User: The target is dihydrolipoyl dehydrogenase, from bacteria; the sequence may cover only one domain of it. The binder is an antibody Fv, with its heavy chain marked H: and its light chain L:, each numbered sequentially from its first residue. Structures and binding outcomes here are all model predictions, so experiments might show something different.
Target sequence: MSESIKLIYKILKILEQSMDYPEFDVDRLSPEALGISASRRDALLEMLLKKGYIDGIEVKKYIGDKYNTVIGIENIKITIDGLEYLEDNSLMKKAANLAKGIAEIVS
Starting design, the first current lead: VH: QVQLVQSGAEVKKPGSSVKVSCKASGGTSNYYFLSWVRQAPGQGLEWMGRIITSSGKANYAQKFQGRVTITADKSTSTAYMELSSLRSEDTAVYYCARGLGGGELSLFGFAYWGQGTLVTVSS VL: DIQMTQSPSSVSASVGDRVTITCRASQGNSIYFAWYQQTPGKAPKLLIYAASTLQSGVPSRFSGSGSGTDFTLTISSLQPEDFATYYCQQRYLQKYTFGPGTKVDIK

The two are predicted to dock like this:
Amino acid sequence: MSESIKLIYKILKILEQSMDYPEFDVDRLSPEALGISASRRDALLEMLLKKGYIDGIEVKKYIGDKYNTVIGIENIKITIDGLEYLEDNSLMKKAANLAKGIAEIVS
Amino acid sequence: QVQLVQSGAEVKKPGSSVKVSCKASGGTSNYYFLSWVRQAPGQGLEWMGRIITSSGKANYAQKFQGRVTITADKSTSTAYMELSSLRSEDTAVYYCARGLGGGELSLFGFAYWGQGTLVTVSS
Amino acid sequence: DIQMTQSPSSVSASVGDRVTITCRASQGNSIYFAWYQQTPGKAPKLLIYAASTLQSGVPSRFSGSGSGTDFTLTISSLQPEDFATYYCQQRYLQKYTFGPGTKVDIK
Repeated sequence: MSESIKLIYKILKILEQSMDYPEFDVDRLSPEALGISASRRDALLEMLLKKGYIDGIEVKKYIGDKYNTVIGIENIKITIDGLEYLEDNSLMKKAANLAKGIAEIVS
Repeated sequence: QVQLVQSGAEVKKPGSSVKVSCKASGGTSNYYFLSWVRQAPGQGLEWMGRIITSSGKANYAQKFQGRVTITADKSTSTAYMELSSLRSEDTAVYYCARGLGGGELSLFGFAYWGQGTLVTVSS
Repeated sequence: DIQMTQSPSSVSASVGDRVTITCRASQGNSIYFAWYQQTPGKAPKLLIYAASTLQSGVPSRFSGSGSGTDFTLTISSLQPEDFATYYCQQRYLQKYTFGPGTKVDIK
């Protein structure tokens, strides 16, 4: 799985977990916490927005900028489509974990 | 290997301001979180606030809101903490600190600390 | 802001003793909990992060446990260099809070 695809999954997982809190912890999606440049972080969020996996952010194009800038990250939320993406990956992880658990029992 | 070197000790009068610097070296990125933590003599640790260097945005503990300003200069890898309207109870050692590494580890505990800067507020 | 308490505030112990320090937070986030050791005149040293993960170079006699709002640091067999003050710390919604500290003194 590519590093960008791993980051997309991580972003959606963060947002799913964040539904339990009274406000969103924007530091978790900062370039620092994701380990990527600000332009790459904004590009990933724009892709997720276009896929309909997230909502609540706005993409701005500033005069002179090659790449778009994301604003309103404090309002970010996961959509039902984003939750379905996580559900599919959760089922795959559960299947892999079950197989690992069986191997540990037999050995 | 990250090293954090702070400016030297200061003696200040009540009502004045102090600005402490923290220069980072040995790191791989200008993108990091940096916190300021103080410790009054014989007292515990107090987190004052942190800055996100990618955006320059800071947030502060409620106790210090309105008196503290945290800034960073990415070109010199130096962060600053300014505390205004100083009182005698602001006498403390002031530390800069940052997390374990890049990525998700940057949000966990503070693995790297400056040597501390003693600020003494006396009339 | 989060309130943190630690118990005990101080303890007198002998070399070889098992020492247990507890920390309680008014709000919990099980991912971002850490323990520090501080000797006089020095900056704090990170011992444990993520509640139970031992920092590199820290002796295995230190261990952390807990979840939610209640966390424990254990020193299984106290050594002479372990006489210090210990602080818990939590990160919650972009802010950090330290506990008030527990001083471990020689008996």
The first candidate carries one substitution in CDR-L3, L:p.Gln94Glu. Does it make the binder less sticky toward the target?

Advisor: Yes, it is predicted to be less sticky, so the starting design stays the current lead. There, L:Gln94 packs against target Asp25 and Asp27. Glutamate is about the same size but negatively charged, and repulsion from those two acids is a plausible reason for the loss. The model gives no reliable placement for this candidate, so its new contacts can't be read.

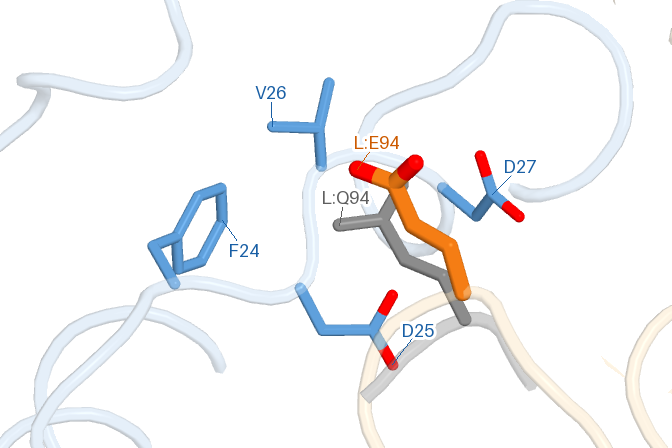
L:p.Gln94Glu beside target Phe24, Asp25, Val26 and Asp27, with the old side chain gray, the new one orange and the target residues blue. Here and below, any dashes link polar atoms that lie close in one sampled model; the text counts only contacts that most of the models share.

User: The next candidate pairs that same L:p.Gln94Glu with H:p.Tyr31Glu in CDR-H1. Which direction does binding move?

Advisor: Nowhere, by the prediction: it stays about flat, and the current lead is kept. H:Tyr31 packs on target Pro31, Glu32 and Ser37, and H:Glu31 holds no steady contact. L:Glu94 now sits close to the like-charged Asp25 and Asp27 while packing on Val26 and Asp27. Some contacts near Glu32 and Pro31 disappear, but H:Tyr32 gains packing on Glu32, L:Asn29 on Tyr21 and L:Tyr32 on Arg28. These gains may offset the losses, though the contacts can't settle that.

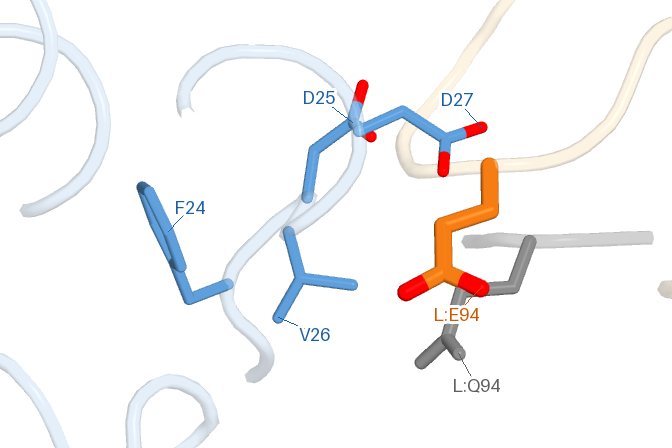
L:p.Gln94Glu, from the candidate that also carries H:p.Tyr31Glu, beside target Phe24, Asp25, Val26 and Asp27.

User: Now three substitutions together: H:p.Tyr31Phe in CDR-H1, H:p.Ile52Asp in CDR-H2 and L:p.Gln94Arg in CDR-L3. Does this candidate bind better or worse than the current lead?

Advisor: Worse, according to the prediction, so the lead doesn't change. In the lead, H:Ile52 packs on target Glu32, H:Tyr31 touches Pro31, Glu32 and Ser37, and L:Gln94 lies against Asp25 and Asp27. An aspartate at H:52 would bring negative charge toward Glu32, which may hurt. With three changes and no trustworthy pose, the blame can't be divided.

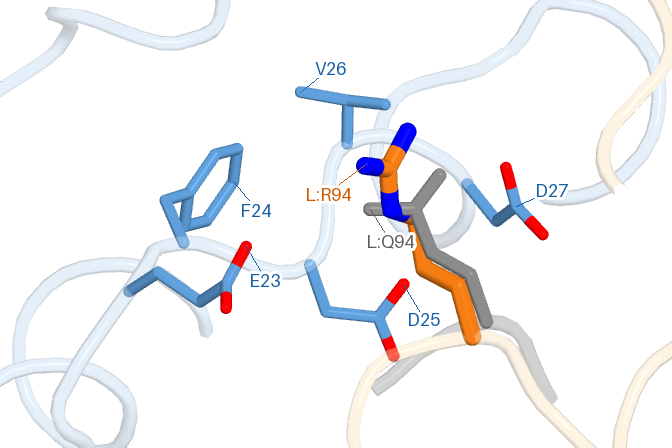
L:p.Gln94Arg laid onto the earlier design's pose, near target Glu23, Phe24, Asp25, Val26 and Asp27.

User: Take L:p.Gln94Arg by itself, then. In deciding which designs to keep, should we expect this candidate to bind worse than the current lead?

Advisor: Yes, worse than the lead is the prediction, and the lead stays. This one is instructive, because a positive charge near target Asp25 and Asp27 looks attractive on paper. L:Gln94 is neutral and merely packs there. The model doesn't place the arginine confidently, so the contacts don't explain the loss. Opposite charge nearby is evidently no guarantee of a predicted gain.

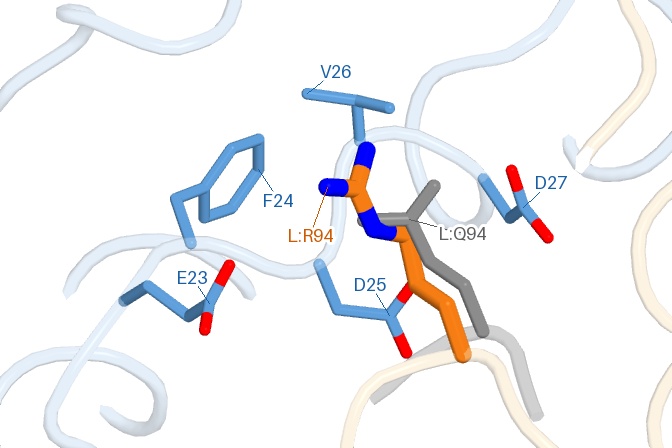
L:p.Gln94Arg as a single substitution, laid onto the earlier design's pose, near target Glu23, Phe24, Asp25, Val26 and Asp27.

User: The next candidate combines H:p.Tyr32His in CDR-H1, L:p.Tyr32Gly in CDR-L1 and L:p.Arg91Phe in CDR-L3. Does binding get worse or better?

Advisor: Far worse, most likely, on the model's ranking; the current lead is unchanged. L:Arg91 forms a salt bridge with target Asp25 and Asp27, and L:Tyr32 hydrogen-bonds to Arg28. H:Tyr32 makes only marginal contact with Glu32. Phenylalanine can't form a salt bridge and glycine has no side chain to offer, so losing both interactions is a reasonable explanation. The separate costs remain unknown.

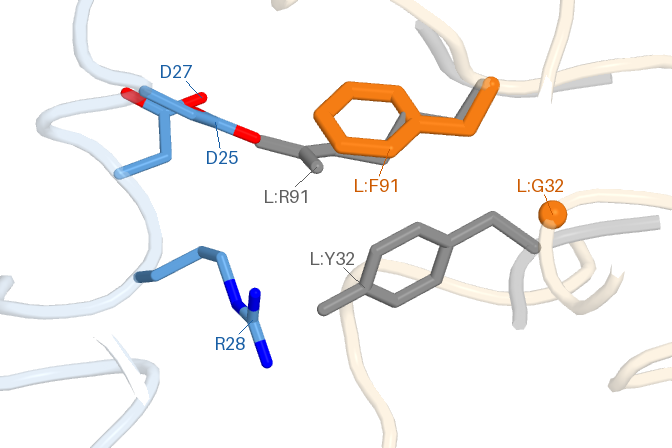
L:p.Arg91Phe and L:p.Tyr32Gly laid onto the earlier design's pose, near target Asp25, Asp27 and Arg28.

User: Next is H:p.Phe33Tyr alone, in CDR-H1. Does the binder become less sticky?

Advisor: Yes, less sticky by prediction, and the lead stays as it is. H:Phe33 packs on target Asp27 and Glu32. Tyrosine keeps the aromatic ring but adds a polar hydroxyl, which may fit poorly in this packed spot. That is only an inference, since the candidate has no dependable pose.

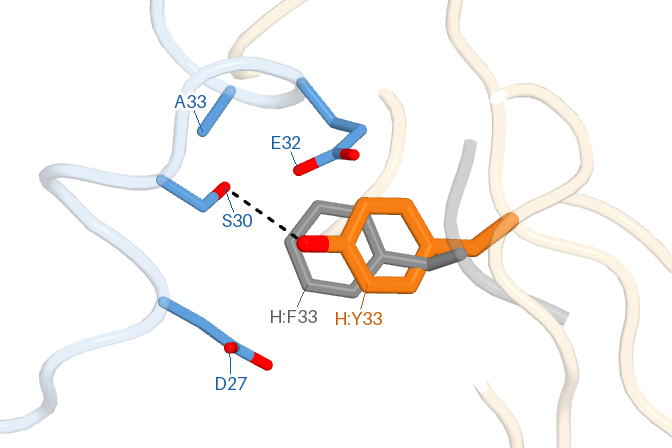
H:p.Phe33Tyr near target Asp27, Ser30, Glu32 and Ala33.

User: This candidate has three light-chain substitutions: L:p.Asn29Gln and L:p.Tyr32Phe in CDR-L1, and L:p.Arg91Lys in CDR-L3. Which way does binding move?

Advisor: Upward, and by a large margin in the predictions, so this candidate becomes the current lead. L:Lys91 keeps the salt bridge with target Asp25 and Asp27 and adds packing on Asp27. L:Gln29, longer than asparagine, packs on Tyr21, where L:Asn29 made only slight contact. L:Phe32 trades the hydrogen bond to Arg28 for packing on it. L:Leu93 also gains packing on Asp25, while L:Tyr92 loses Tyr21 and L:Gln94 loses Asp27. Preserved charge with better packing may account for the gain, but no single substitution can claim it.

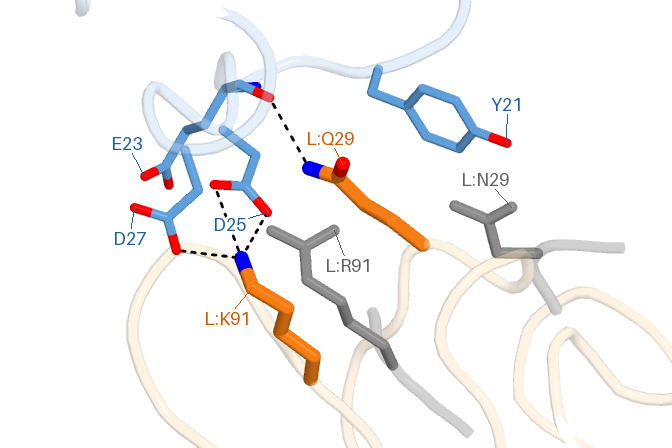
L:p.Arg91Lys and L:p.Asn29Gln near target Tyr21, Glu23, Asp25 and Asp27.

User: On that new lead, two CDR-H2 substitutions: H:p.Arg50Pro and H:p.Ser54Ala. Is the result better or worse?

Advisor: Far worse, the model predicts, and the lead is retained. H:Arg50 makes a salt bridge with target Asp27. H:Ser54 packs on Pro31 and hydrogen-bonds to Glu32 through both its side chain and its backbone. Proline carries no charge and alanine has no hydroxyl, so the pair removes the means for two polar interactions. That probably matters, though their shares can't be separated.

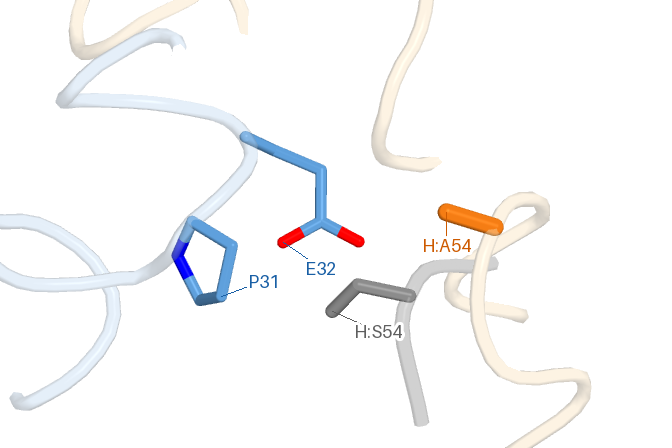
H:p.Ser54Ala laid onto the earlier design's pose, near target Pro31 and Glu32.

User: Now H:p.Phe33Asp in CDR-H1 with L:p.Lys91Arg in CDR-L3. If we are choosing designs to keep, should this one bind worse than the current lead?

Advisor: Yes, far worse in the predicted ranking, so it isn't carried forward. H:Phe33 packs on target Asp27, Ser30 and Glu32; aspartate would place a negative charge beside two acids, a likely source of trouble. L:Lys91 bridges Asp25 and Asp27, and arginine keeps the positive charge. Because the two changes come together, this doesn't show that arginine itself is harmful at L:91.

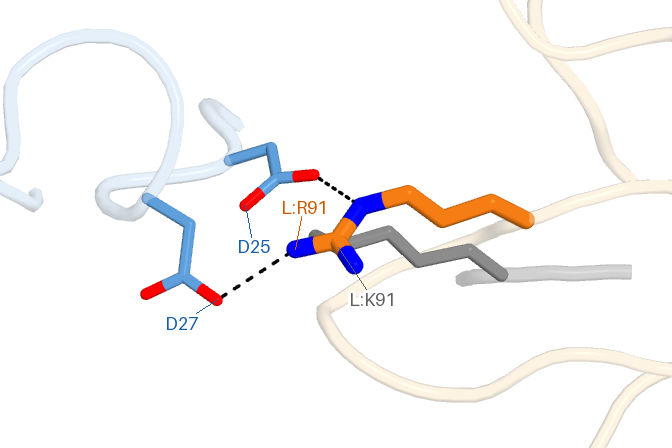
L:p.Lys91Arg near target Asp25 and Asp27.

User: One substitution in CDR-H3 comes next, H:p.Leu107Gln. Does binding get worse or better?

Advisor: Worse, most likely, and by a large predicted margin; the lead holds. H:Leu107 packs on target Asp27, Arg28 and Ala33. Glutamine is similar in size but polar, so the probable cost is lost greasy packing, particularly against Ala33. Nothing else changes here, so the predicted drop belongs to this position.

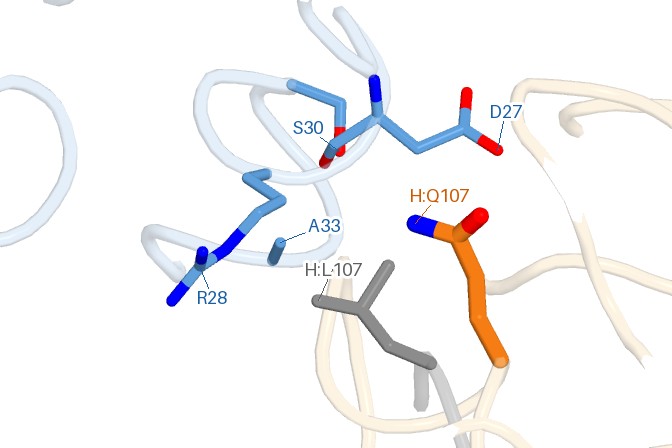
H:p.Leu107Gln laid onto the earlier design's pose, near target Asp27, Arg28, Ser30 and Ala33.

User: Back to CDR-H1 with H:p.Phe33Met alone. Less sticky, or not?

Advisor: Less sticky, the prediction says, and the current lead remains. Methionine is hydrophobic but not aromatic. It still packs on target Asp27, but the phenylalanine's contacts with Ser30 and Glu32 are gone. Nearby, the backbone hydrogen bonds from H:Thr53 and H:Ser54 to Glu32 vanish too, along with H:Ser54's packing on Pro31. The flat ring seems to suit this spot better than a flexible chain.

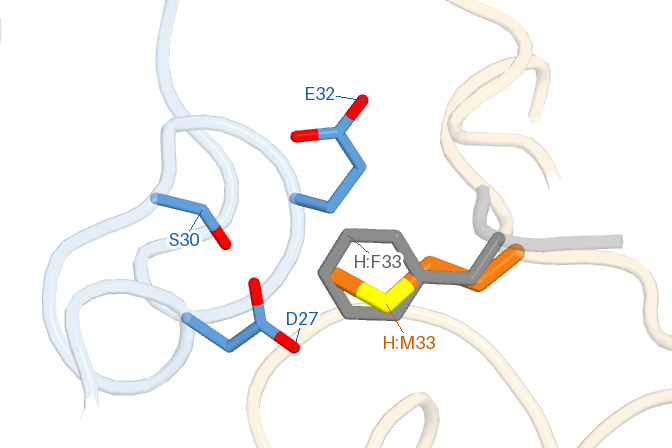
H:p.Phe33Met near target Asp27, Ser30 and Glu32.

User: Two tyrosines in CDR-H2 now: H:p.Arg50Tyr and H:p.Ser54Tyr. Which direction does binding move?

Advisor: Sharply downward, in the model's estimate, leaving the lead in place. H:Tyr50 swaps the arginine's salt bridge with target Asp27 for a hydrogen bond. H:Tyr54 has only a glancing contact with Glu32, where H:Ser54 hydrogen-bonds to it and packs on Pro31. H:Thr53 loses its backbone hydrogen bond to Glu32, and H:Ile52's new packing there doesn't make up the difference. Loss of the positive charge facing Asp27 is a likely contributor, but the two substitutions aren't isolated.

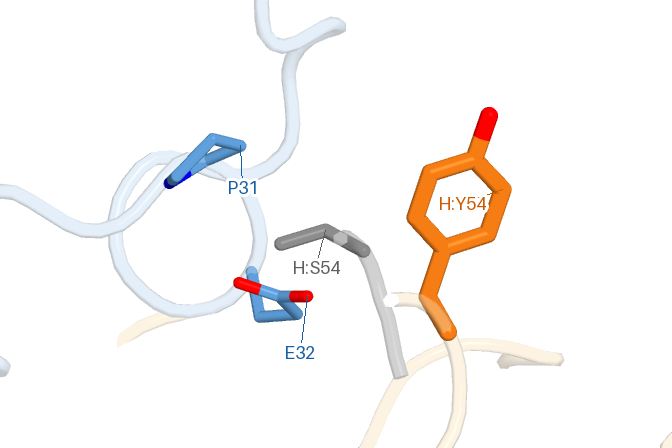
H:p.Ser54Tyr near target Pro31 and Glu32.

User: The next candidate introduces three histidines: H:p.Phe33His in CDR-H1, L:p.Phe32His in CDR-L1 and L:p.Lys91His in CDR-L3. Better or worse than the current lead?

Advisor: Far worse, as predicted, so the lead stands. The lead uses H:Phe33 to pack on target Asp27, Ser30 and Glu32, L:Phe32 to pack on Arg28, and L:Lys91 to bridge Asp25 and Asp27. Histidine is more polar than phenylalanine and less reliably charged than lysine, so it may serve all three places poorly. The combined result doesn't reveal which one matters most.

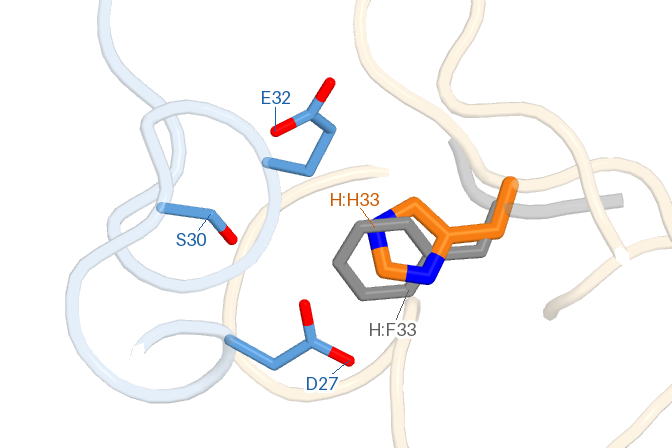
H:p.Phe33His near target Asp27, Ser30 and Glu32.

User: Now a lone CDR-L1 substitution, L:p.Phe33Leu. For the purpose of keeping designs, should it bind worse than the current lead?

Advisor: No, it should bind better, according to the prediction, and it becomes the current lead. Neither the old phenylalanine nor the new leucine makes steady contact with the target. The contacts therefore don't explain the gain; any benefit would have to be indirect.

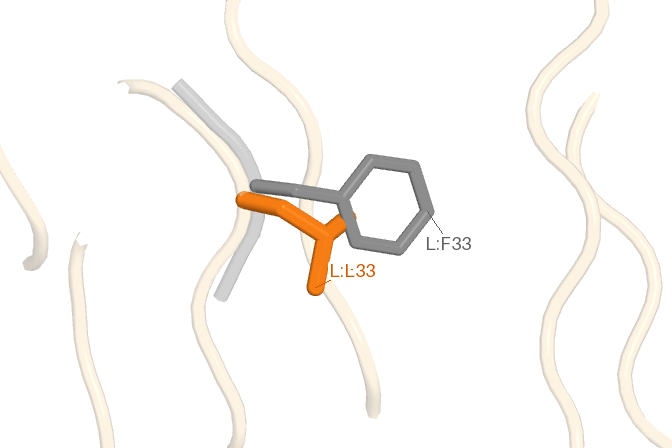
L:p.Phe33Leu, with no target residue close enough to be drawn.

User: Building on that, L:p.Gln94Ala in CDR-L3. Does binding get worse or better?

Advisor: Most likely neither; the predicted binding is about equal, and the current lead is kept. L:Gln94 packs on target Val26 in this lead, while the smaller alanine only grazes Asp27. Trimming the side chain costs little in the model, which suggests that its contacts contribute modestly.

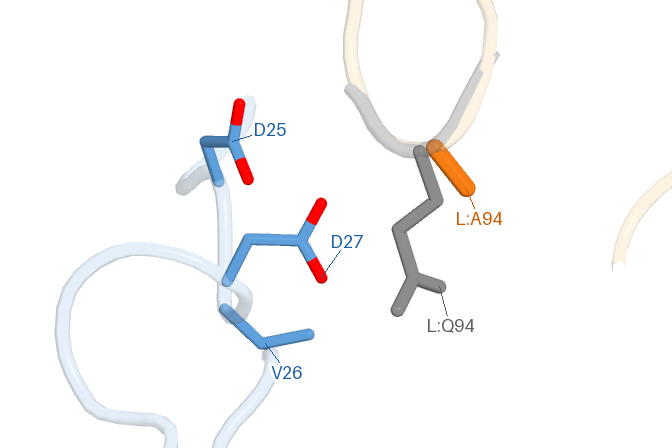
L:p.Gln94Ala near target Asp25, Val26 and Asp27.

User: The next candidate joins H:p.Ser29Phe in CDR-H1 with L:p.Ile31Leu in CDR-L1. Does the binder become less sticky?

Advisor: No, stickier, by the model's prediction, and this candidate takes over as the current lead. H:29 has no steady target contact before or after, and L:31 only brushes target Arg28 in both versions. Elsewhere, H:Ile52 gains packing on Glu32, while H:Tyr31 loses Ile36 and Ser37 and H:Thr53 loses its backbone hydrogen bond to Glu32. That mixed picture doesn't explain the improvement, and the pair can't be split.

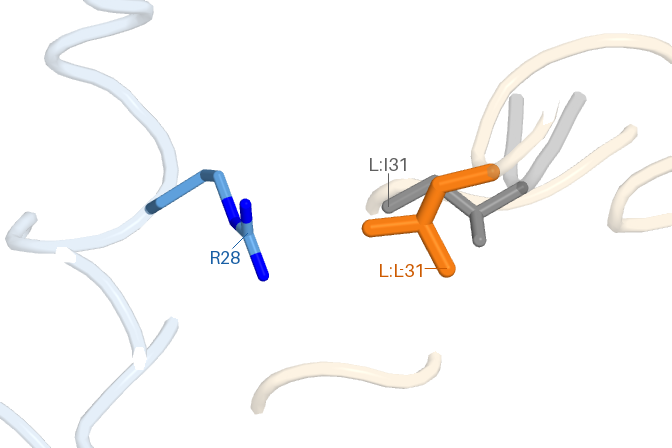
L:p.Ile31Leu near target Arg28.

User: On this lead, consider H:p.Phe33His in CDR-H1, H:p.Ile52Asn in CDR-H2 and L:p.Gln94Trp in CDR-L3. Which way does binding move?

Advisor: Far downward, the prediction indicates, so the lead is unchanged. H:Phe33 packs on target Asp27 and Glu32, H:Ile52 packs on Glu32, and L:Gln94 hydrogen-bonds to Asp25. Two of the substitutions put polar side chains where hydrophobic ones pack, a plausible cause. The tryptophan's own effect is hidden within the trio.

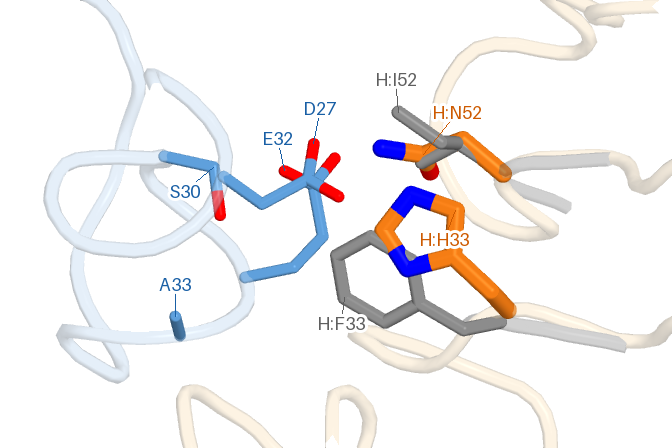
H:p.Phe33His and H:p.Ile52Asn laid onto the earlier design's pose, near target Asp27, Ser30, Glu32 and Ala33.

User: Which design comes out best overall?

Advisor: The current lead, which is predicted to bind far better than the starting design. It carries H:p.Ser29Phe, L:p.Asn29Gln, L:p.Ile31Leu, L:p.Tyr32Phe, L:p.Phe33Leu and L:p.Arg91Lys.
Best design: VH: QVQLVQSGAEVKKPGSSVKVSCKASGGTFNYYFLSWVRQAPGQGLEWMGRIITSSGKANYAQKFQGRVTITADKSTSTAYMELSSLRSEDTAVYYCARGLGGGELSLFGFAYWGQGTLVTVSS VL: DIQMTQSPSSVSASVGDRVTITCRASQGQSLFLAWYQQTPGKAPKLLIYAASTLQSGVPSRFSGSGSGTDFTLTISSLQPEDFATYYCQQKYLQKYTFGPGTKVDIK

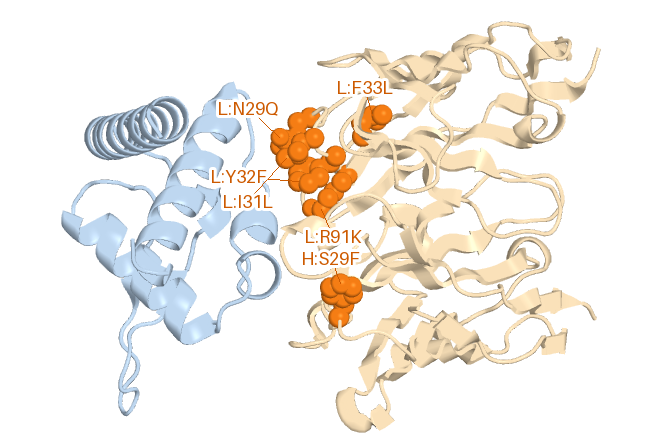
The whole final complex, with the target pale blue, the binder pale orange and the side chains that differ from the start shown as orange spheres.

User: So what does this target want from a binder?

Advisor: The predictions favor positive charge facing the target's acids, framed by hydrophobic packing. H:Arg50 pairs with target Asp27, and L:Lys91 with Asp25 and Asp27. Every candidate that removes either charge falls far behind, though always alongside other changes. Lysine at L:91 arrives with a large gain, but its advantage over arginine is never isolated. At the far end of the site, H:Glu104 bridges target Lys10; it is never varied, so its importance is untested.

H:33 favors phenylalanine: tyrosine and methionine alone are each predicted to be worse, and the candidates with aspartate or histidine there fare far worse in combinations. H:107 wants a hydrophobic side chain such as leucine against Asp27, Arg28 and Ala33, since glutamine alone is predicted to be very costly. H:Ile52 packs on Glu32, and polar replacements appear only in losing combinations. H:Ser54 suits a small side chain able to hydrogen-bond to Glu32, again with the doubt that comes from paired changes.

In the light chain, L:Phe32 packs on Arg28, while L:Gln29 reaches Tyr21 and Gln17. L:94 is best left neutral: alanine is tolerated, but glutamate and arginine each lose when tried alone. Glutamate's cost does not show when H:Tyr31Glu accompanies it, so that rule is not absolute. Gains at L:33, and from the H:29 and L:31 pair, are a reminder that positions with little or no target contact can still shift the prediction.

Above all, avoid adding negative charge near Asp25, Asp27 and Glu32, giving up the positive charges that face the first two, or putting polar groups where H:Phe33 and H:Leu107 pack.